Residue replacements in a nanobody modelled against a phage chaperone

The target is a phage tail assembly chaperone from Pseudomonas: MAKFTIAQDPTFTKKVKIPRIGRDPVEVGFTFKYRTQSEVADLISKWGKRRQEVAEKVGEPELVETVRARLDLEGSELLEIVEAWEFDDELCHASAVALCESVQGLFARISADYFDALKAERLGN

The starting nanobody, numbered sequentially along its chain, is: QVQLQESGGGLVQAGGSLRLSCAASGTNLFLYDMGWYRQAPGKEREFVATITFFGRTNYADSVKGRFTISRDNAKNTVYLQMNSLKPEDTAVYYCAVKEGLGLDPAYWGQGTQVTVSS

Structure prediction before any mutation:
């Protein structure tokens, strides 16, 4: 009789620090999609390919167009790792983009937390 | 904490080649814009090359056609392939991470010395 299975739960939760202008950061709960090592490798490859495709489509855009294209893509990528969050806003592409736009570099911070949490030494948090 | 470690520097004769590597820990480099900078003795640090979030590259005029920046997401590493090296390329080379468009580099490596002899 097995007490444990090899398969991990399909999601996990983690508090993410969200900076605020002129106020202390808040910790917001995120429910992230679990991925195996091979699934992470596939995701990273997918993101790289998608970014190249977007760059080819937009050519040499003005700064504001580059920022908009990056935020649109970051919003899509965020939805691929987040299943739910504790913001009052409904989780969707528009709100994911708004979150990424609200604090410069926030997508990178959330994504780094996600990939770090998938490492064995951090899964117990 | 993001940490960047450059390697691959050394002494090389003019006309030679070197490949610099920048390995990261504490983050995934594919999330950022990355750059290489250099500083010769007595001079200000200068831009060498960048690779953006979208994979676009840009180079200082002095290195165009000789240097190539690239990124290997699987190894979490950025490279600078330096060909046709000249004595004026002698400098400490630094890799740097930018957290977003229009921002100054947020994280710097310790640097690696490149010396090109005639």
């Amino acid at each position: 009789m097995a007490k444990f299975t090899i398969a991990q739960d399909p999601t996990f939760t983690k508090k993410v620090k969200i900076p605020r202008i002129g106020r202390d950061p808040v910790e917001v709960g995120f429910t992230f999609k679990y991925r195996t090592q091979s699934e992470v490798a596939d995701l990273i490859s997918k993101w790289g390919k998608r970014r190249q495709e977007v760059a080819e489509k937009v050519g040499e855009p003005e700064l504001v167009e580059t920022v908009r294209a990056r935020l649109d893509l970051e919003g899509s990528e965020l939805l691929e790792i987040v299943e739910a969050w504790e913001f009052d806003d409904e989780l969707c592409h528009a709100s994911a983009v708004a979150l990424c736009e609200s604090v410069q570099g926030l997508f990178a911070r959330i994504s780094a937390d996600y990939f770090d949490a998938l490492k064995a030494e951090r899964l117990g948090n | 904490q993001v940490q960047l470690q450059e390697s691959g520097g050394g002494l090389v004769q003019a006309g030679g080649s070197l490949r610099l590597s920048c390995a990261a820990s504490g983050t995934n480099l594919f999330l950022y814009d990355m750059g290489w900078y250099r500083q010769a003795p007595g001079k200000e640090r200068e831009f060498v090359a960048t690779i953006t979030f979208f994979g676009r590259t840009n180079y200082a005029d002095s290195v165009k056609g000789r240097f190539t920046i690239s990124r290997d997401n699987a190894k979490n590493t950025v490279y600078l392939q330096m060909n046709s090296l000249k004595p004026e390329d002698t400098a400490v080379y630094y890799c740097a991470v930018k957290e977003g468009l229009g921002l100054d580099p947020a994280y710097w490596g310790q640097g690696t010395q490149v010396t090109v002899s005639s």

All the structures and binding outcomes here are computed, and none has been measured.

Round 1. We begin with F54→I/E99→H in the nanobody, and the result is far inferior by the score to the parent sequence, our best design so far. In the parent, F54 of CDR2 lies against target R51, V54, A55, A69, R70 and L73, while E99 of CDR3 forms a salt bridge with target R109. Isoleucine has no ring and histidine no negative charge. The variant cannot be placed reliably, and either replacement could be responsible.

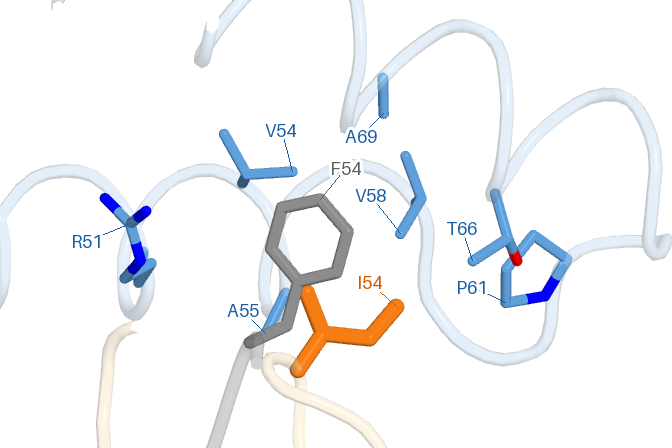
F54→I, with the old side chain in gray, the new one in orange and target residues, including R51, V54, A55 and A69, in blue. In every panel, a dashed line is a polar contact in that particular model; the text goes by what most predictions agree on, which may be fewer bonds.

Round 2. Now F54→I comes alone. It is inferior by the score, though less drastically than the pair. Even with the nanobody's E99 intact, no dependable binding arrangement emerges. Isoleucine is hydrophobic too, so the likely issue is shape: a short, branched side chain may not span the helical surface that a flat ring covers.

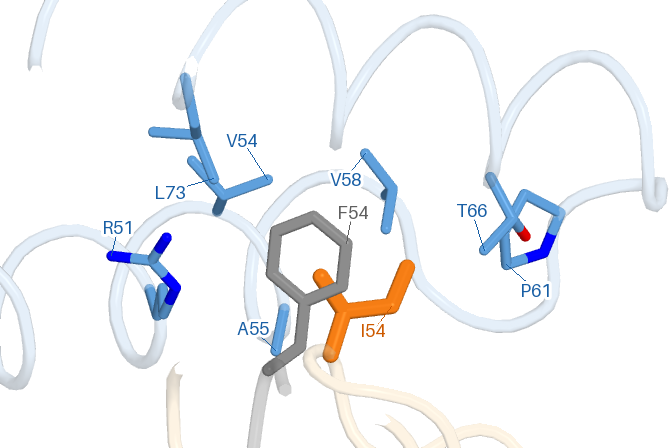
F54→I beside target R51, V54, A55 and L73.

Round 3. F30→I/F54→Y proves far inferior by the score. The parent's F30, in CDR1, rests on target I44, W47 and F115, and its backbone hydrogen-bonds to target R51. Isoleucine removes the ring from that aromatic cluster, while tyrosine brings a hydroxyl to the largely nonpolar surroundings of nanobody position 54. Both could be costly, but the complex is too uncertain to tell.

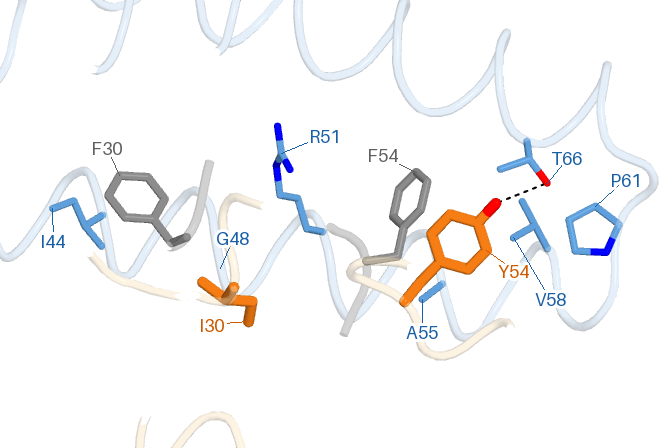
F30→I/F54→Y with target I44, R51, A55 and T66.

Round 4. With F54→V/G100→D, the design is again far inferior by the score. Valine offers even less surface than isoleucine. G100, in CDR3, only grazes target R70 and Q104, and aspartate adds a charge there while restricting the backbone. No convincing complex is predicted, so we cannot divide the loss between them.

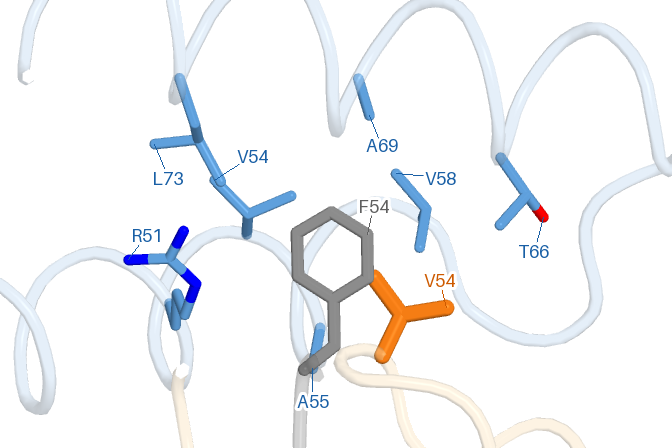
F54→V near target R51, V54, A55, A69 and L73.

Round 5. Next is F53→A/L103→V, which the score rates far inferior. In the parent, F53 of CDR2 packs against target R51, R70 and E74, charged residues whose carbon stems can support a ring. L103 of CDR3 leans on target Q104. Both replacements shorten a contacting side chain, and that lost surface may be why the model finds no clear placement.

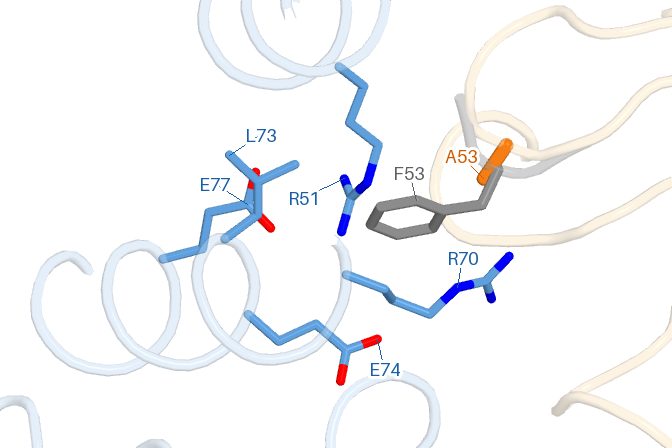
F53→A facing target R51, R70 and E74.

Round 6. F54→L/L101→S comes out far inferior by the score. Leucine keeps nanobody position 54 nonpolar but gives up the ring. In CDR3, L101 normally covers target T66 and V67, and serine is small and polar. Two hydrophobic contacts are put at risk together, and the variant has no trustworthy bound structure in which to examine them.

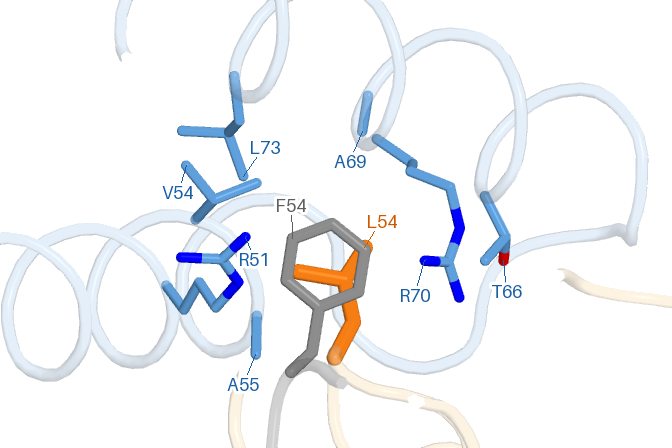
F54→L among target R51, V54, A55, A69, R70 and L73.

Round 7. We turn to CDR1 with N28→V/M34→T, which is superior by the score. Valine touches target F115, as asparagine did, and its nonpolar surface may suit that ring better. Neither methionine nor threonine at nanobody position 34 makes a consistent target contact, so any effect there is probably indirect. Nearby, the nanobody's F30 gains packing on target R51 and loses it on F115. We cannot credit either replacement separately, and both enter the parent sequence.

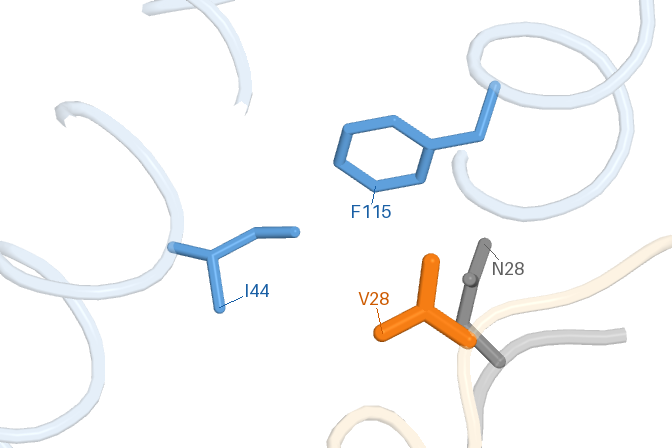
N28→V next to target I44 and F115.

Round 8. By the score, Y32→F/F53→L is far inferior to this new parent. Y32, in CDR1, sits on target A108, and phenylalanine keeps its ring but drops its hydroxyl. Leucine removes the nanobody ring that lay on target R51, R70 and E74. That looks like the larger chemical change, but with no reliable complex it remains only a suspect.

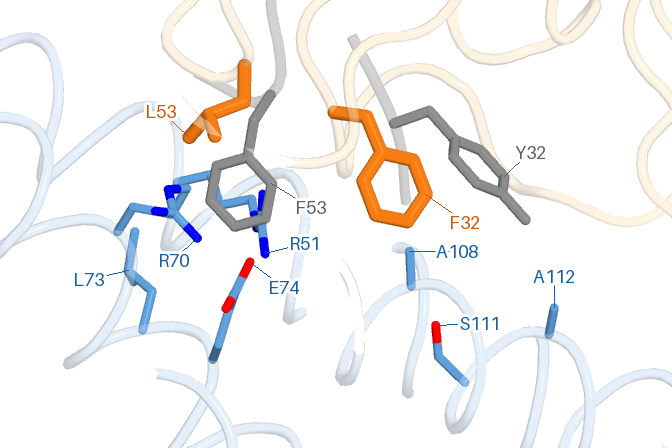
Y32→F/F53→L with target R51, R70, E74 and A108.

Round 9. The single replacement V28→K is superior by the score, and it becomes part of the parent sequence. Lysine still contacts target F115, which its long carbon stem is suited to do while the charged tip stays in water. The nanobody's F30 regains target F115, and its E99 gains a hydrogen bond with target G105, backbone to backbone. Since asparagine, valine and lysine all reach the same ring, the benefit may lie in how the loops settle. The contacts at position 28 alone do not explain it.

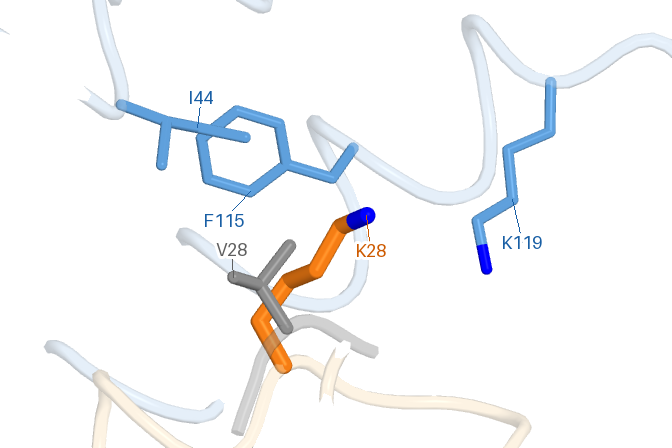
V28→K near target I44, F115 and K119.

Round 10. For F54→Y/R56→S, the outcome is far inferior by the score. The parent's R56, in CDR2, packs on target A55 and hydrogen-bonds to the backbone of A55 and G59, where a helix runs into a loop. Serine is probably too short to make those bonds. But tyrosine is also back at nanobody position 54, and the unresolved binding arrangement leaves the blame open.

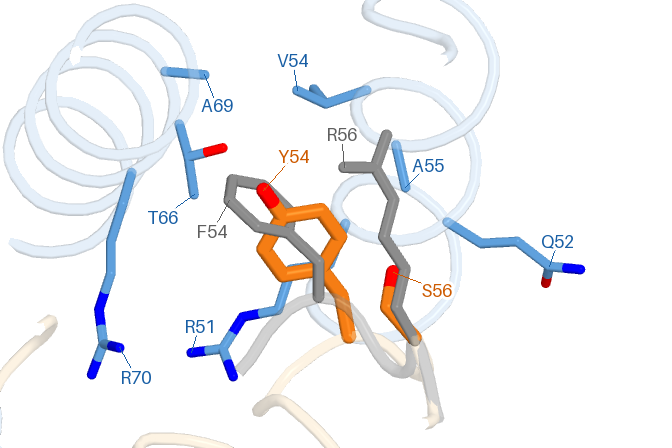
F54→Y/R56→S laid onto the parent's pose, with target R51, V54, A55 and R70.

Round 11. D33→V, on its own, is far inferior by the score. This CDR1 aspartate forms a salt bridge with target R70, which also supports the nanobody's F53 and F54. Valine cannot pair with a charge, and the model no longer places the nanobody with confidence. We can infer that R70 needs a charged partner as those rings close around it.

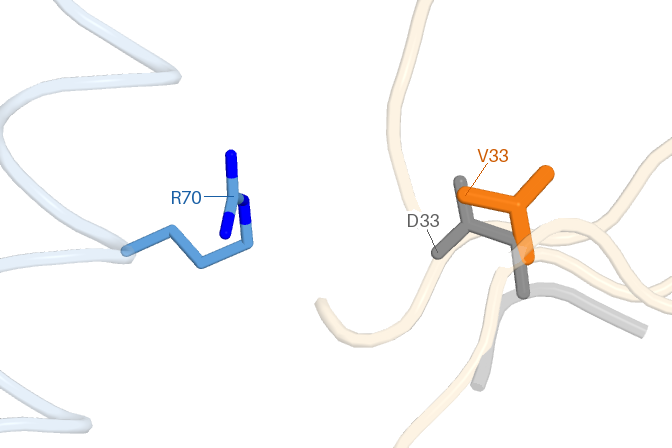
D33→V opposite target R70.

Round 12. Here we have F53→W/F54→Y, a pair that is far inferior by the score. Both CDR2 positions stay aromatic, but both grow, and in the parent they already share target R51 and R70. Crowding is a plausible explanation, although no credible complex is available to show it. Being aromatic is evidently not enough.

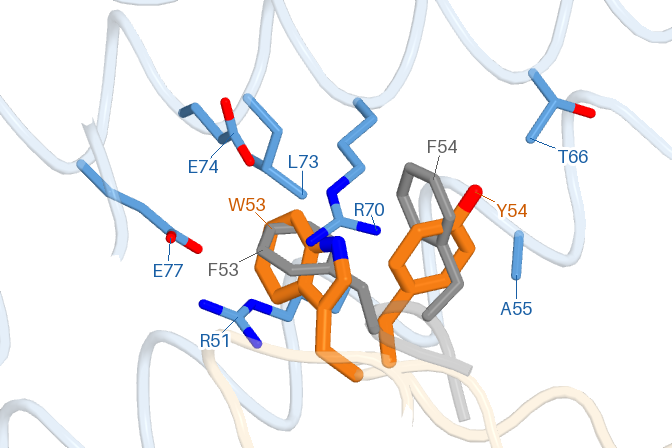
F53→W/F54→Y laid onto the parent's pose, with target R51, A55, R70 and E74.

Round 13. The score finds G26→P/F30→W, both in CDR1, far inferior. Tryptophan still packs on target I44, W47 and F115, but the backbone hydrogen bond from this position to target R51 is gone. Proline brushes target D116 where glycine brushed A112. The nanobody's K28 also leaves target F115, while its F54 picks up target T66. This suggests a displaced loop, which either the bulkier ring or the rigid proline could cause.

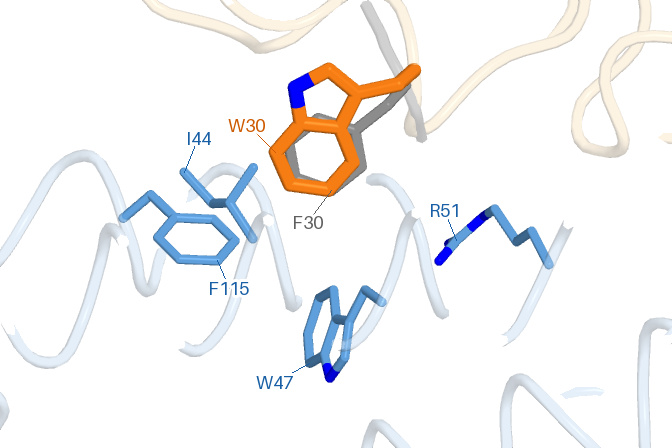
F30→W against target I44, W47, R51 and F115.

Round 14. F54→G gives a design far inferior by the score. Glycine removes the whole side chain that covered target R51, V54, A55, A69, R70 and L73, and no firm placement is found. With no other replacement involved, this is good evidence that the nanobody's F54 anchors the modelled interface.

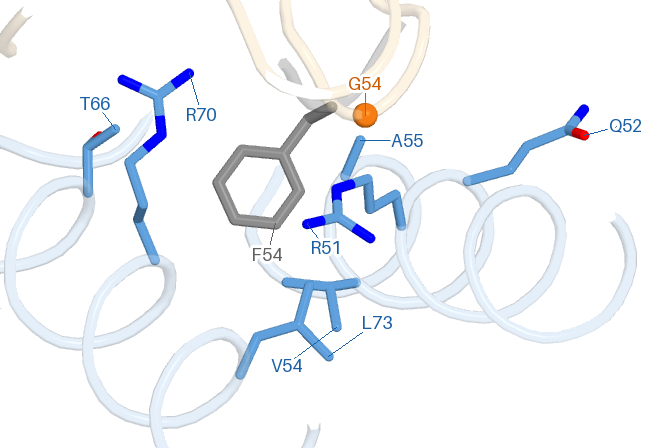
F54→G with target R51, V54, A55, R70 and L73.

Round 15. R56→M/G100→T is far inferior by the score. Methionine keeps much of the length of the nanobody's arginine, but its side chain cannot donate hydrogen bonds to the backbone of target A55 and G59. Threonine adds a branched side chain to CDR3, where glycine only skims target Q104. The predicted complex is unreliable, and either change may contribute.

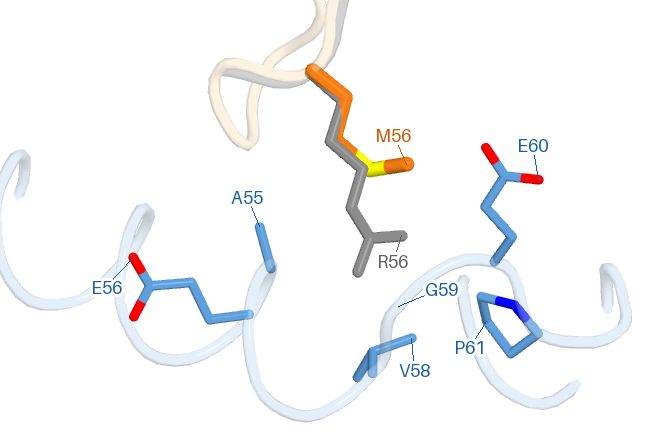
R56→M beside target A55, V58, G59 and P61.

Round 16. With F53→Y/L101→I, the design is superior by the score. Tyrosine keeps the packing on target R51, R70 and E74 and adds a hydrogen bond to target E77, a natural partner for its hydroxyl. In CDR3, leucine had been touching target L63 and V67, whereas isoleucine touches T66, V67 and R70. The backbone bond between nanobody E99 and target G105 is lost. The new hydrogen bond and the repacking could each help, and both replacements join the parent sequence.

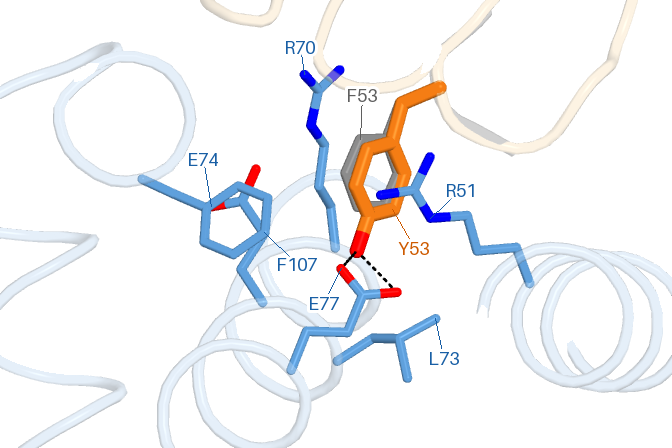
F53→Y with target R51, R70, E74 and E77.

Round 17. Taken alone, R56→Q is far inferior by the score, and its binding arrangement is uncertain. Glutamine can donate hydrogen bonds, but it is shorter than arginine and neutral. The backbone carbonyls around target A55 and G59, at the end of a helix, probably favor both reach and positive charge. That reading also fits the serine and methionine variants.

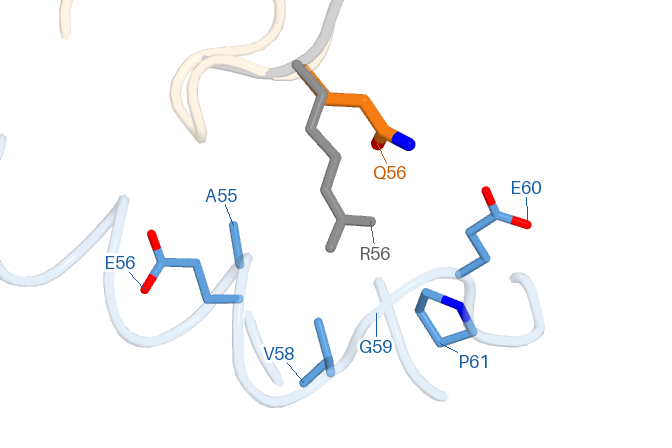
R56→Q laid onto the parent's pose, near target A55, V58 and G59.

Round 18. Y53→W is far inferior by the score. Tryptophan keeps target R51 and R70 and reaches L73, but it gives up both the packing on E74 and the hydrogen bond to E77. Elsewhere, the nanobody's F54 gains target T66 and its L31 loses target F107. The larger ring seems to sit differently, and its new nonpolar contact apparently does not make up for what is lost.

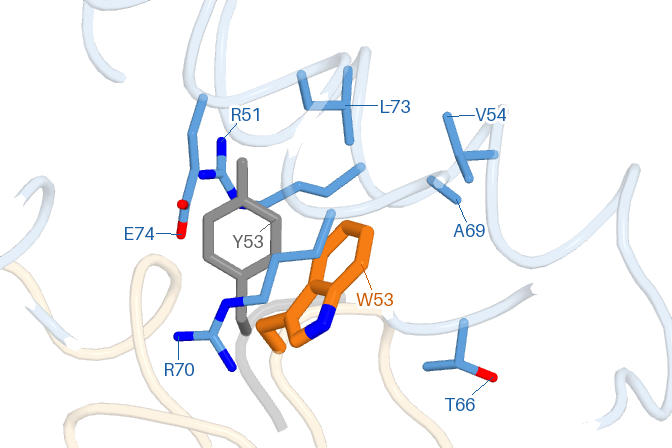
Y53→W among target R51, R70, L73 and E74.

The best design overall is the one from round 16, carrying N28→K/M34→T/F53→Y/L101→I relative to the start. It is far superior to the starting nanobody by the score, and its interface is predicted with confidence.

Its sequence is: QVQLQESGGGLVQAGGSLRLSCAASGTKLFLYDTGWYRQAPGKEREFVATITYFGRTNYADSVKGRFTISRDNAKNTVYLQMNSLKPEDTAVYYCAVKEGIGLDPAYWGQGTQVTVSS

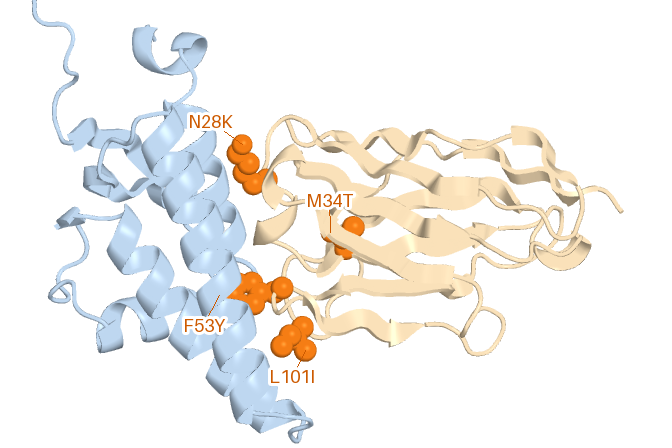
The whole final complex, with the target in pale blue, the nanobody in pale orange and the side chains that differ from the start as orange spheres.

So what does this target want from a binder? Around target R51 and R70, the predictions favor two rings and an acid: phenylalanine at nanobody position 54, tyrosine or phenylalanine at 53, and aspartate at 33 to pair with R70. Tyrosine offers the extra bond to target E77. They also favor arginine at nanobody position 56, reaching the backbone of target A55 and G59. Single replacements support the importance of all four positions.

On the hydrophobic patch of target I44, W47 and F115, the favored design keeps F30, with K28 alongside and L31 and Y32 extending the packing to target A108. Its CDR3 sets nonpolar I101 on target T66, V67 and R70, L103 on Q104, and acidic E99 against R109. Apart from K28, these residues were changed only in pairs or not at all, so their individual requirements are less certain.

The predictions argue against shrinking the nanobody's F54, putting tryptophan at 53, or giving up the charged side chains of D33 and R56. Tyrosine at 54 and replacements of F30, G26 or G100 also deserve caution, though they fare poorly only in the pairs tested. What the model favors is keeping the central rings and charges, and refining the contacts around them.